# A nanobody against a fungal ricin B lectin domain

The surface covered in this study lay at the N-terminal end of a ricin B lectin domain-containing protein from Mucoromycota. It consisted mostly of loops, with polar, charged and hydrophobic side chains close together. The binder was a 119-residue nanobody. All structures and binding effects described here were computed, and none was measured.

Target sequence: MMEQFPPNREFGIRLRDTNFVLDVNNSGTEPGTTIILWNARDEDNDNQKWICENKNIVRNKKTGLVLSVPGLTPNVQFDTQDVTGEENQRFEYYDYTISAQTNDNLVLGVAGTAVEGGRVSLIERNNDSKLQQWEII

Starting nanobody: EVQLLESGGGLVQPGGSLRLSCAASGRTDSIFAMAWFRQAPGKERELVSEILSNGSTFYADSVKGRFTISRDNSKNTLYLQMNSLKPEDTAVYYCNAYLDIDNRLEPYWGQGTLVTVSS

The patch comprised target Met1 through Arg9, together with Cys52, Asn54, Lys55 and Gln101. Numbering runs sequentially along each chain, without an antibody scheme. Every change was made in the nanobody, and each mutant was compared with the incumbent, the best design up to that point. The first incumbent, the starting nanobody, could not be placed reliably on the target.

## p.Asn54Asp + p.Tyr98Arg

The mutant p.Asn54Asp + p.Tyr98Arg was predicted to bind more weakly and was discarded. It added a negative charge to CDR2 and replaced a CDR3 aromatic ring with a positive side chain. Neither design had a dependable placement, so contacts could not explain the difference.

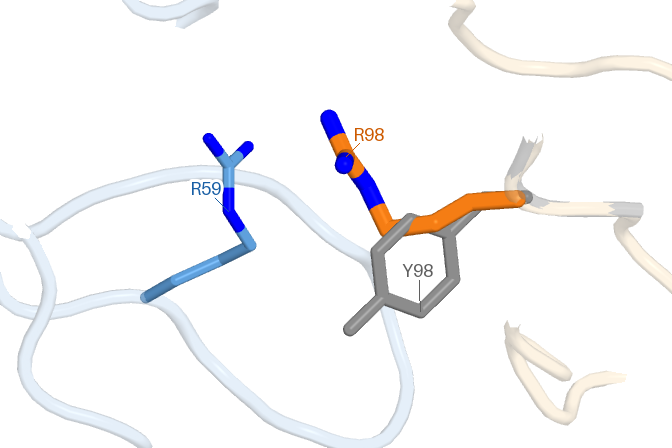
The change p.Tyr98Arg near target Arg59, with the old binder laid onto the new pose; in close-ups, old side chains are gray, new ones orange and target residues blue. Each close-up shows one of several predicted models, with close polar atoms joined by dashes; the text goes by what most predictions agree on, which may be fewer bonds.

## p.Ile31Phe + p.Asp100Ser

With p.Ile31Phe + p.Asp100Ser, predicted binding weakened, and the starting design stayed. CDR1 gained a ring while CDR3 lost a negative charge, but the binding geometry remained too uncertain to interpret.

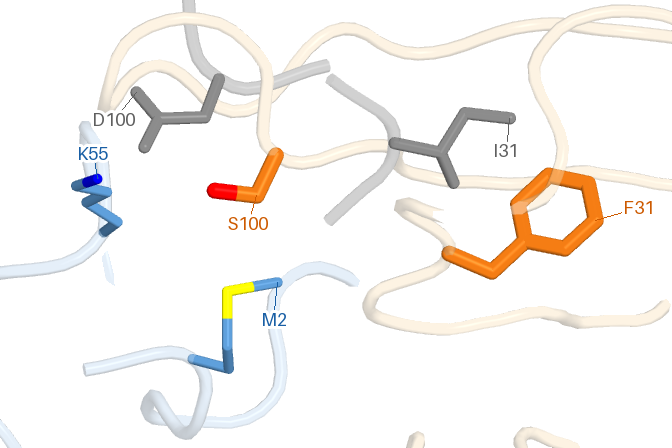
The changes p.Asp100Ser and p.Ile31Phe with target Met2 and Lys55.

## p.Leu52Val + p.Tyr98Ile

The pair p.Leu52Val + p.Tyr98Ile lowered predicted affinity and was dropped. Both changes introduced smaller, beta-branched side chains, in CDR2 and CDR3 respectively. No trustworthy complex emerged to show what either did.

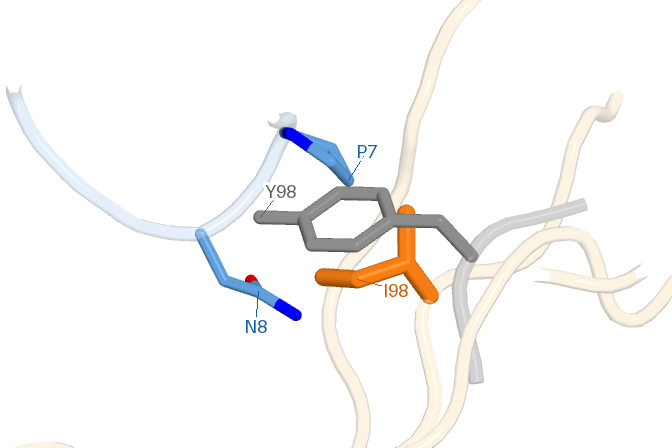
The change p.Tyr98Ile with target Pro7 and Asn8.

## p.Glu50Phe + p.Phe58Glu

Weaker binding was predicted for p.Glu50Phe + p.Phe58Glu, which was rejected. An acid and an aromatic ring traded places within CDR2, preserving composition while rearranging the surface. The nanobody's position was still unresolved.

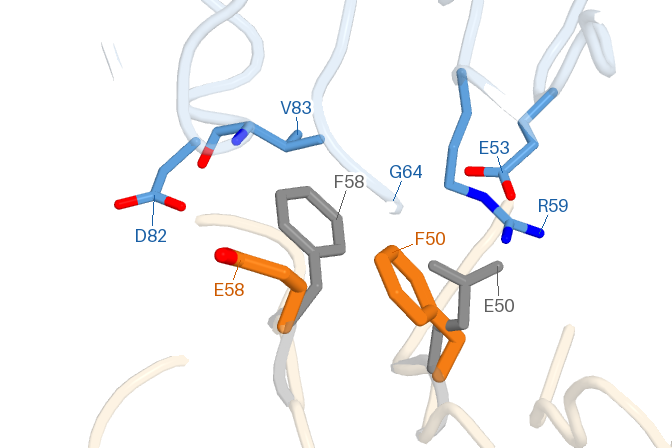
The changes p.Glu50Phe and p.Phe58Glu with target Glu53, Arg59, Gly64, Asp82 and Val83, the old binder laid onto the new pose.

## p.Phe58Leu + p.Asp100His

The mutant p.Phe58Leu + p.Asp100His was predicted to bind more weakly than the starting design, which remained the incumbent. It removed a ring from CDR2 and an acid from CDR3. Without a credible placement, no structural reason could be given.

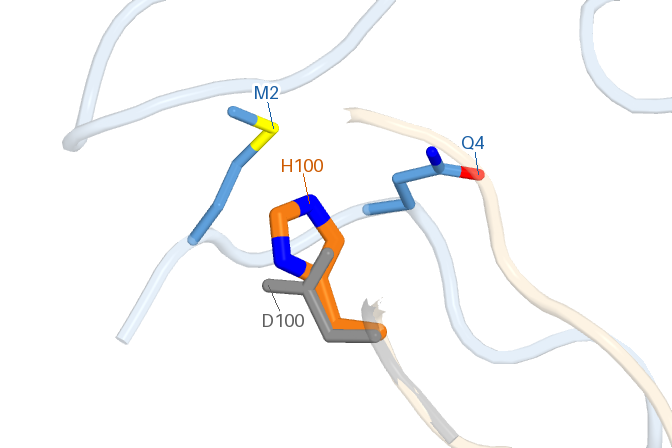
The change p.Asp100His with target Met2 and Gln4, the old binder laid onto the new pose.

## p.Ser53Gly + p.Asn103Asp

With p.Ser53Gly + p.Asn103Asp, the modelled interface improved, and this mutant became the incumbent. The nanobody now settled into a definite position. Its Asp103, in CDR3, formed a salt bridge with target Lys55 and a hydrogen bond to target Gln101, while its Gly53, in CDR2, only grazed target Met1, Met2 and Gln4.

Aspartate is close to asparagine in shape but carries a negative charge, which suits a neighbouring lysine. That pairing was a plausible source of the gain, although the glycine could also have contributed.

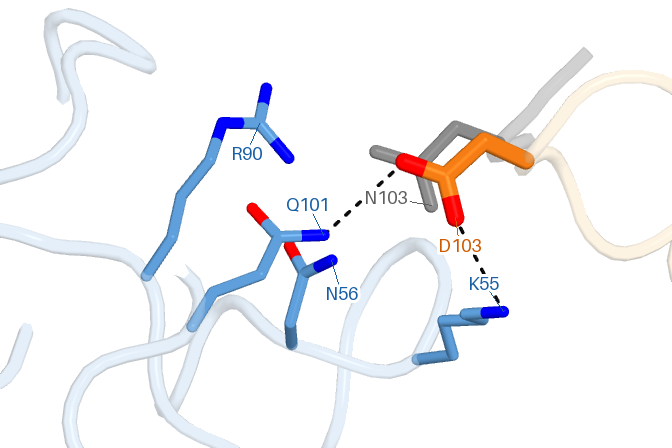
The change p.Asn103Asp with target Lys55, Asn56, Arg90 and Gln101.

## p.Asn54Asp + p.Leu105Trp

The combination p.Asn54Asp + p.Leu105Trp was predicted to bind far more tightly, and both changes were carried forward. In CDR3, Leu105 had rested against target Asn54 and Lys55, with a backbone hydrogen bond to that asparagine. Trp105 kept these contacts and reached target Phe5, Pro7 and Cys52 as well, a nonpolar group well suited to a broad indole ring.

In CDR2, the nanobody's own Asn54 had hydrogen-bonded to target Glu3. Asp54 stayed against Glu3 but bonded to the backbone of target Met2 and Glu3, and backbone amides are good partners for a carboxylate. Nanobody Phe32 lost its contact with target Lys55. Either change, or both, could have produced the gain.

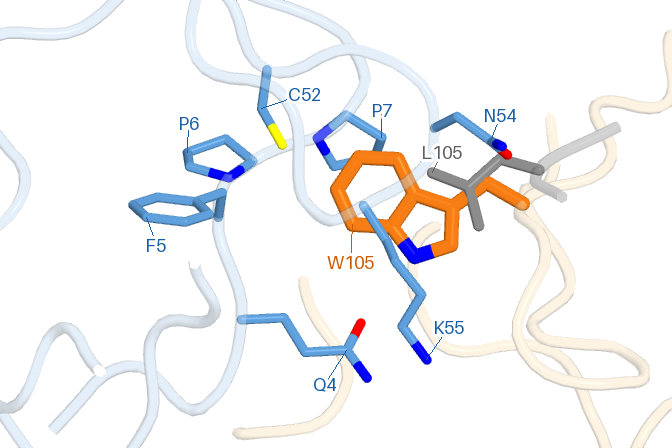
The change p.Leu105Trp with target Gln4, Phe5, Pro6, Pro7, Cys52, Asn54 and Lys55.

## p.Ala35Gly + p.Tyr98Asp

Predicted binding fell sharply with p.Ala35Gly + p.Tyr98Asp, and the incumbent stood. Nanobody Tyr98 had lain against target Pro7 and Asn8, while Ala35 in CDR1 had brushed Asn8. The mutant could no longer be placed reliably. A short, charged aspartate was probably a poor substitute for a ring beside proline, and glycine may also have loosened the nanobody's backbone.

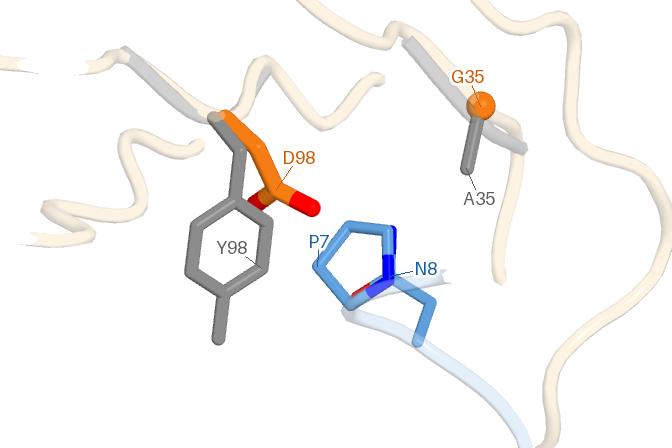
The changes p.Tyr98Asp and p.Ala35Gly with target Pro7 and Asn8, the mutant laid onto the earlier design's pose.

## p.Phe58Tyr + p.Trp105Leu

The modelled interface deteriorated with p.Phe58Tyr + p.Trp105Leu, so neither change was kept. Nanobody Tyr58 leaned on target Arg9 as Phe58 had. Leu105 retained target Asn54 and Lys55 but gave up Phe5, Pro7 and Cys52. Nanobody Phe32 and Leu52 gained contacts with target Gln4, and Phe32 returned to Lys55, apparently without compensating. The lost tryptophan surface was the likelier cause, though it was not tested alone.

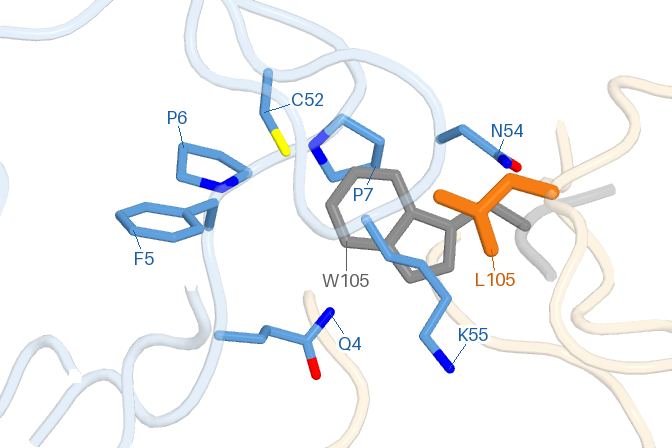
The change p.Trp105Leu with target Gln4, Phe5, Pro6, Pro7, Cys52, Asn54 and Lys55.

## p.Gly53Ser + p.Thr57Ile

The mutant p.Gly53Ser + p.Thr57Ile was predicted to bind more tightly and took over as incumbent. Neither CDR2 position had been in steady contact with the target. The restored Ser53 just reached target Gln4, and Ile57 made no lasting contact, so the interface did not explain the gain. An effect on loop shape was possible. The result also showed that the modelled complex did not need the glycine introduced alongside Asp103.

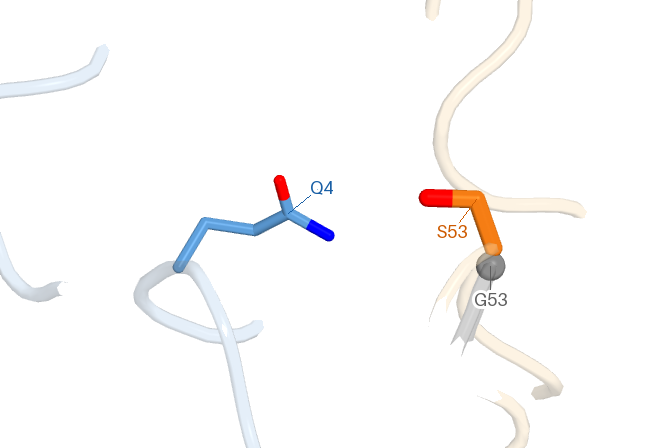
The change p.Gly53Ser with target Gln4.

## p.Phe32Leu + p.Ala33Asn

Much weaker binding was predicted for p.Phe32Leu + p.Ala33Asn, and it was set aside. In CDR1, Phe32 had covered target Gln4 and Pro7, with Ala33 also against Pro7. Leu32 only skimmed Gln4, and Asn33 sat loosely by Pro7 and Asn8. Nanobody Glu50 also lost its hydrogen bond to the backbone of target Asn8. Removing a ring and enlarging its small neighbour seemed to spoil the close fit around the proline.

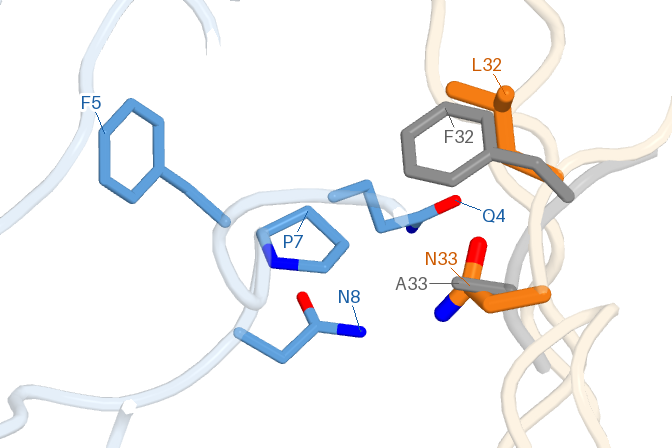
The changes p.Phe32Leu and p.Ala33Asn with target Gln4, Phe5, Pro7 and Asn8.

## p.Glu50Leu + p.Leu52Phe

The changes p.Glu50Leu + p.Leu52Phe greatly reduced predicted affinity and were discarded. In CDR2, Glu50 had hydrogen-bonded to both the backbone and side chain of target Asn8, and Leu52 had touched target Met2. The mutant had no dependable placement. A leucine side chain cannot form hydrogen bonds, so Asn8 probably lost a partner, while the bulkier Phe52 may have crowded the interface.

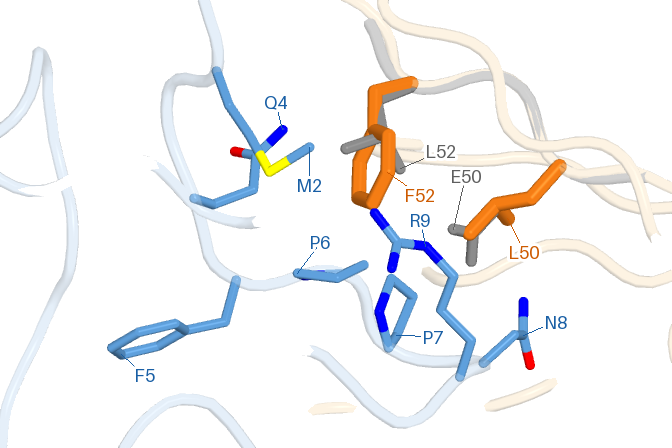
The changes p.Leu52Phe and p.Glu50Leu with target Met2 and Gln4 through Arg9, the mutant laid onto the earlier design's pose.

## p.Ala33Asp + p.Arg104Tyr

With p.Ala33Asp + p.Arg104Tyr, the modelled interface deteriorated severely, and the incumbent remained. Nanobody Asp33 kept alanine's contact with target Pro7 and added a hydrogen bond to Asn8. In CDR3, Tyr104 grazed target Lys55 where Arg104 had grazed target Asn54.

Elsewhere, nanobody Glu50 lost its bond to the Asn8 backbone, Leu52 left target Met2, and Asp103 lost its salt bridge to Lys55. Both mutants with a larger, polar residue at position 33 had broken the same Glu50 bond, suggesting that this position needed to stay small. A new hydrogen bond can cost more than it contributes.

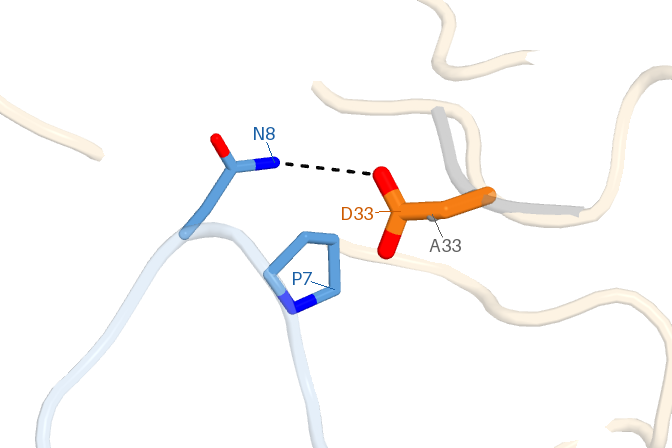
The change p.Ala33Asp with target Pro7 and Asn8.

## p.Leu52Ile + p.Trp105Phe

The mutant p.Leu52Ile + p.Trp105Phe was predicted to bind far more weakly and was rejected. Nanobody Leu52 had met target Met2, and Trp105 had spanned the patch from target Phe5 to Lys55. Although both changes looked conservative, the placement became uncertain. Lost ring area alone was an incomplete explanation, because the smaller Leu105 had supported a defined complex. Ring shape or the branching of Ile52 may have mattered.

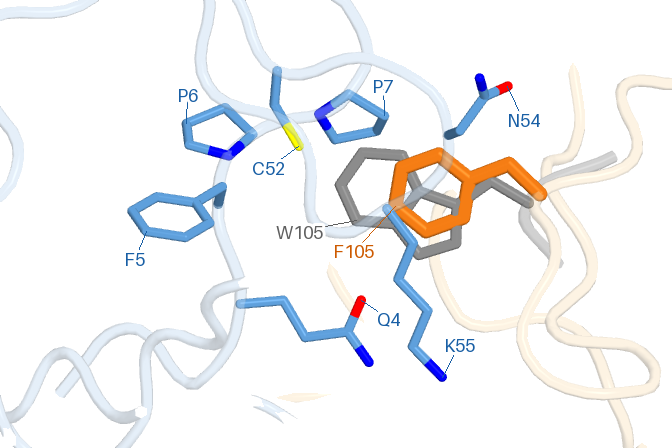
The change p.Trp105Phe with target Gln4, Phe5, Pro6, Pro7, Cys52, Asn54 and Lys55.

## p.Asn96Asp + p.Tyr98His

A large loss in predicted binding followed p.Asn96Asp + p.Tyr98His, and the pair was dropped. In CDR3, Asp96 preserved the hydrogen bond that Asn96 had made to target Asn8. His98 still met target Pro7 but, unlike tyrosine, no longer covered Asn8. Nanobody Asp102 gained a backbone hydrogen bond with target Lys55, while Asp103 lost its salt bridge there. The smaller ring, or an added charge near Glu50 around Asn8, could have unsettled the fit.

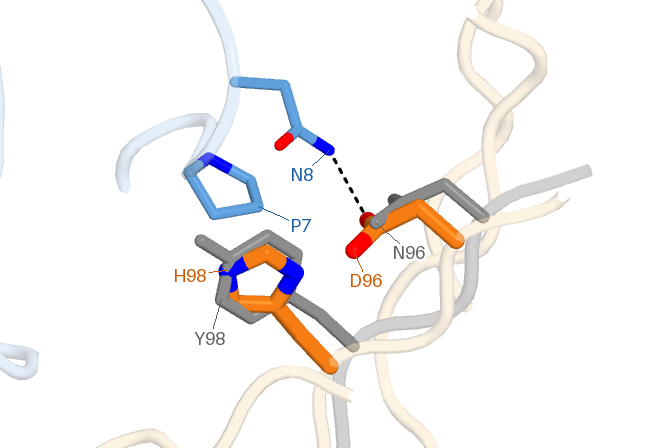
The changes p.Tyr98His and p.Asn96Asp with target Pro7 and Asn8.

## p.Asp54Arg + p.Ser56Asn

For p.Asp54Arg + p.Ser56Asn, the prediction was weaker binding, so the incumbent was retained. Nanobody Asp54 had lain against target Met2 and Glu3, bonding to the Glu3 backbone despite that residue's like charge. Arg54 touched target Glu3 and Tyr94 but lost the bond and formed no salt bridge. Nanobody position 56 shifted its light contacts from target Met1 and Met2 to Arg9 and Ile136.

Nanobody Glu50 gained a salt bridge with target Arg9, Ser53 bonded to the Met2 backbone, and Leu52 moved from Met2 to Pro6, but the Asp103 bridge to target Lys55 disappeared. Removing the apparent repulsion seemed not to repay this rearrangement.

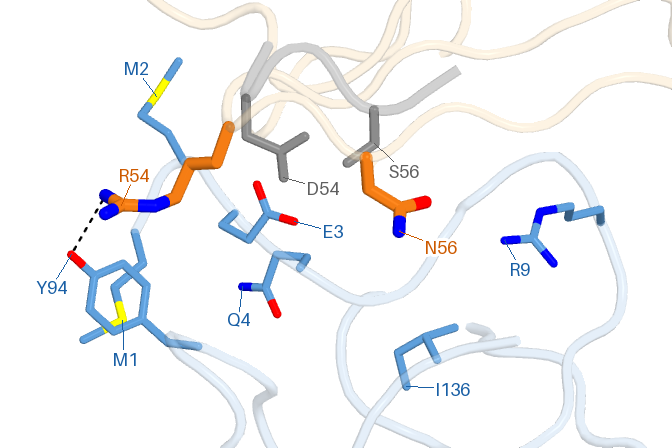
The changes p.Asp54Arg and p.Ser56Asn with target Met1 through Gln4, Arg9, Tyr94 and Ile136.

## p.Phe32Ser + p.Glu50Phe

The pair p.Phe32Ser + p.Glu50Phe was predicted to bind much more weakly and was not kept. It removed the nanobody ring covering target Gln4 and Pro7, along with the carboxylate holding Asn8, and no reliable complex remained. Either loss could have been responsible, and every mutant that replaced either residue had fared worse in the predictions.

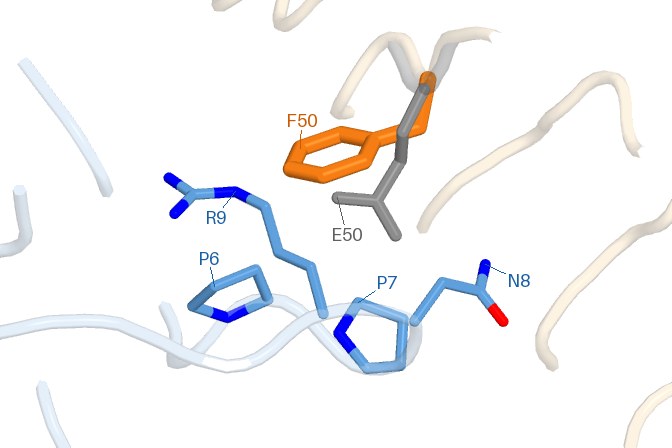
The change p.Glu50Phe with target Pro6, Pro7, Asn8 and Arg9, the mutant laid onto the earlier design's pose.

## p.Asp54Asn + p.Asn96Leu

Predicted affinity dropped steeply with p.Asp54Asn + p.Asn96Leu, leaving the incumbent in place. Nanobody Asp54 had bonded to the backbone of target Glu3, and Asn96 to target Asn8, but the mutant's position was unresolved. Asparagine at nanobody position 54 had been compatible with a defined complex earlier. Suspicion therefore fell more on Leu96, which offered Asn8 no polar side chain, though the changes were not separated.

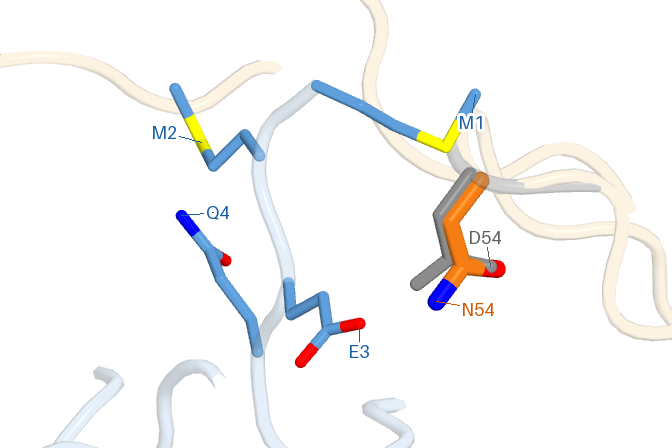
The change p.Asp54Asn with target Met1, Met2, Glu3 and Gln4.

## The best design and what the target favored

The best design carried p.Asn54Asp + p.Thr57Ile + p.Asn103Asp + p.Leu105Trp, with Ser53 restored. It was predicted to bind far more tightly than the starting nanobody, through a confidently modelled interface.

Final nanobody: EVQLLESGGGLVQPGGSLRLSCAASGRTDSIFAMAWFRQAPGKERELVSEILSDGSIFYADSVKGRFTISRDNSKNTLYLQMNSLKPEDTAVYYCNAYLDIDDRWEPYWGQGTLVTVSS

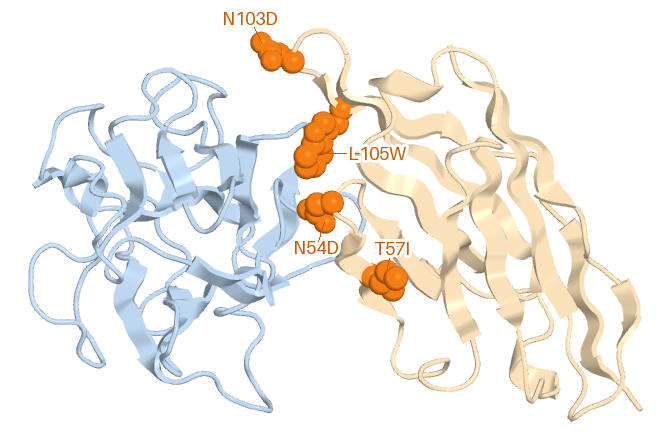
The whole final complex, with the target pale blue, the binder pale orange and side chains that differ from the start as orange spheres.

The predictions favored close nonpolar cover for target Pro7, supplied by nanobody Phe32, a small Ala33, Tyr98 and Trp105, whose indole also reached target Phe5 and Cys52. Target Asn8 was best served by hydrogen-bonding side chains, nanobody Glu50 and Asn96, with framework Phe37 and Leu47 alongside. Target Lys55 suited acids, provided by nanobody Asp100 and Asp103. At the edges, nanobody Leu52 met target Met2, a short Asp54 engaged the backbone of target Glu3, and Phe58 lay against target Arg9.

Because the changes came in pairs, individual preferences remained inferences. Taken together, the predictions argued against shrinking the rings at nanobody positions 32, 98 and 105, putting larger polar residues at 33, making 50 or 96 hydrophobic, or accepting a new contact at the expense of the salt bridge between nanobody Asp103 and target Lys55.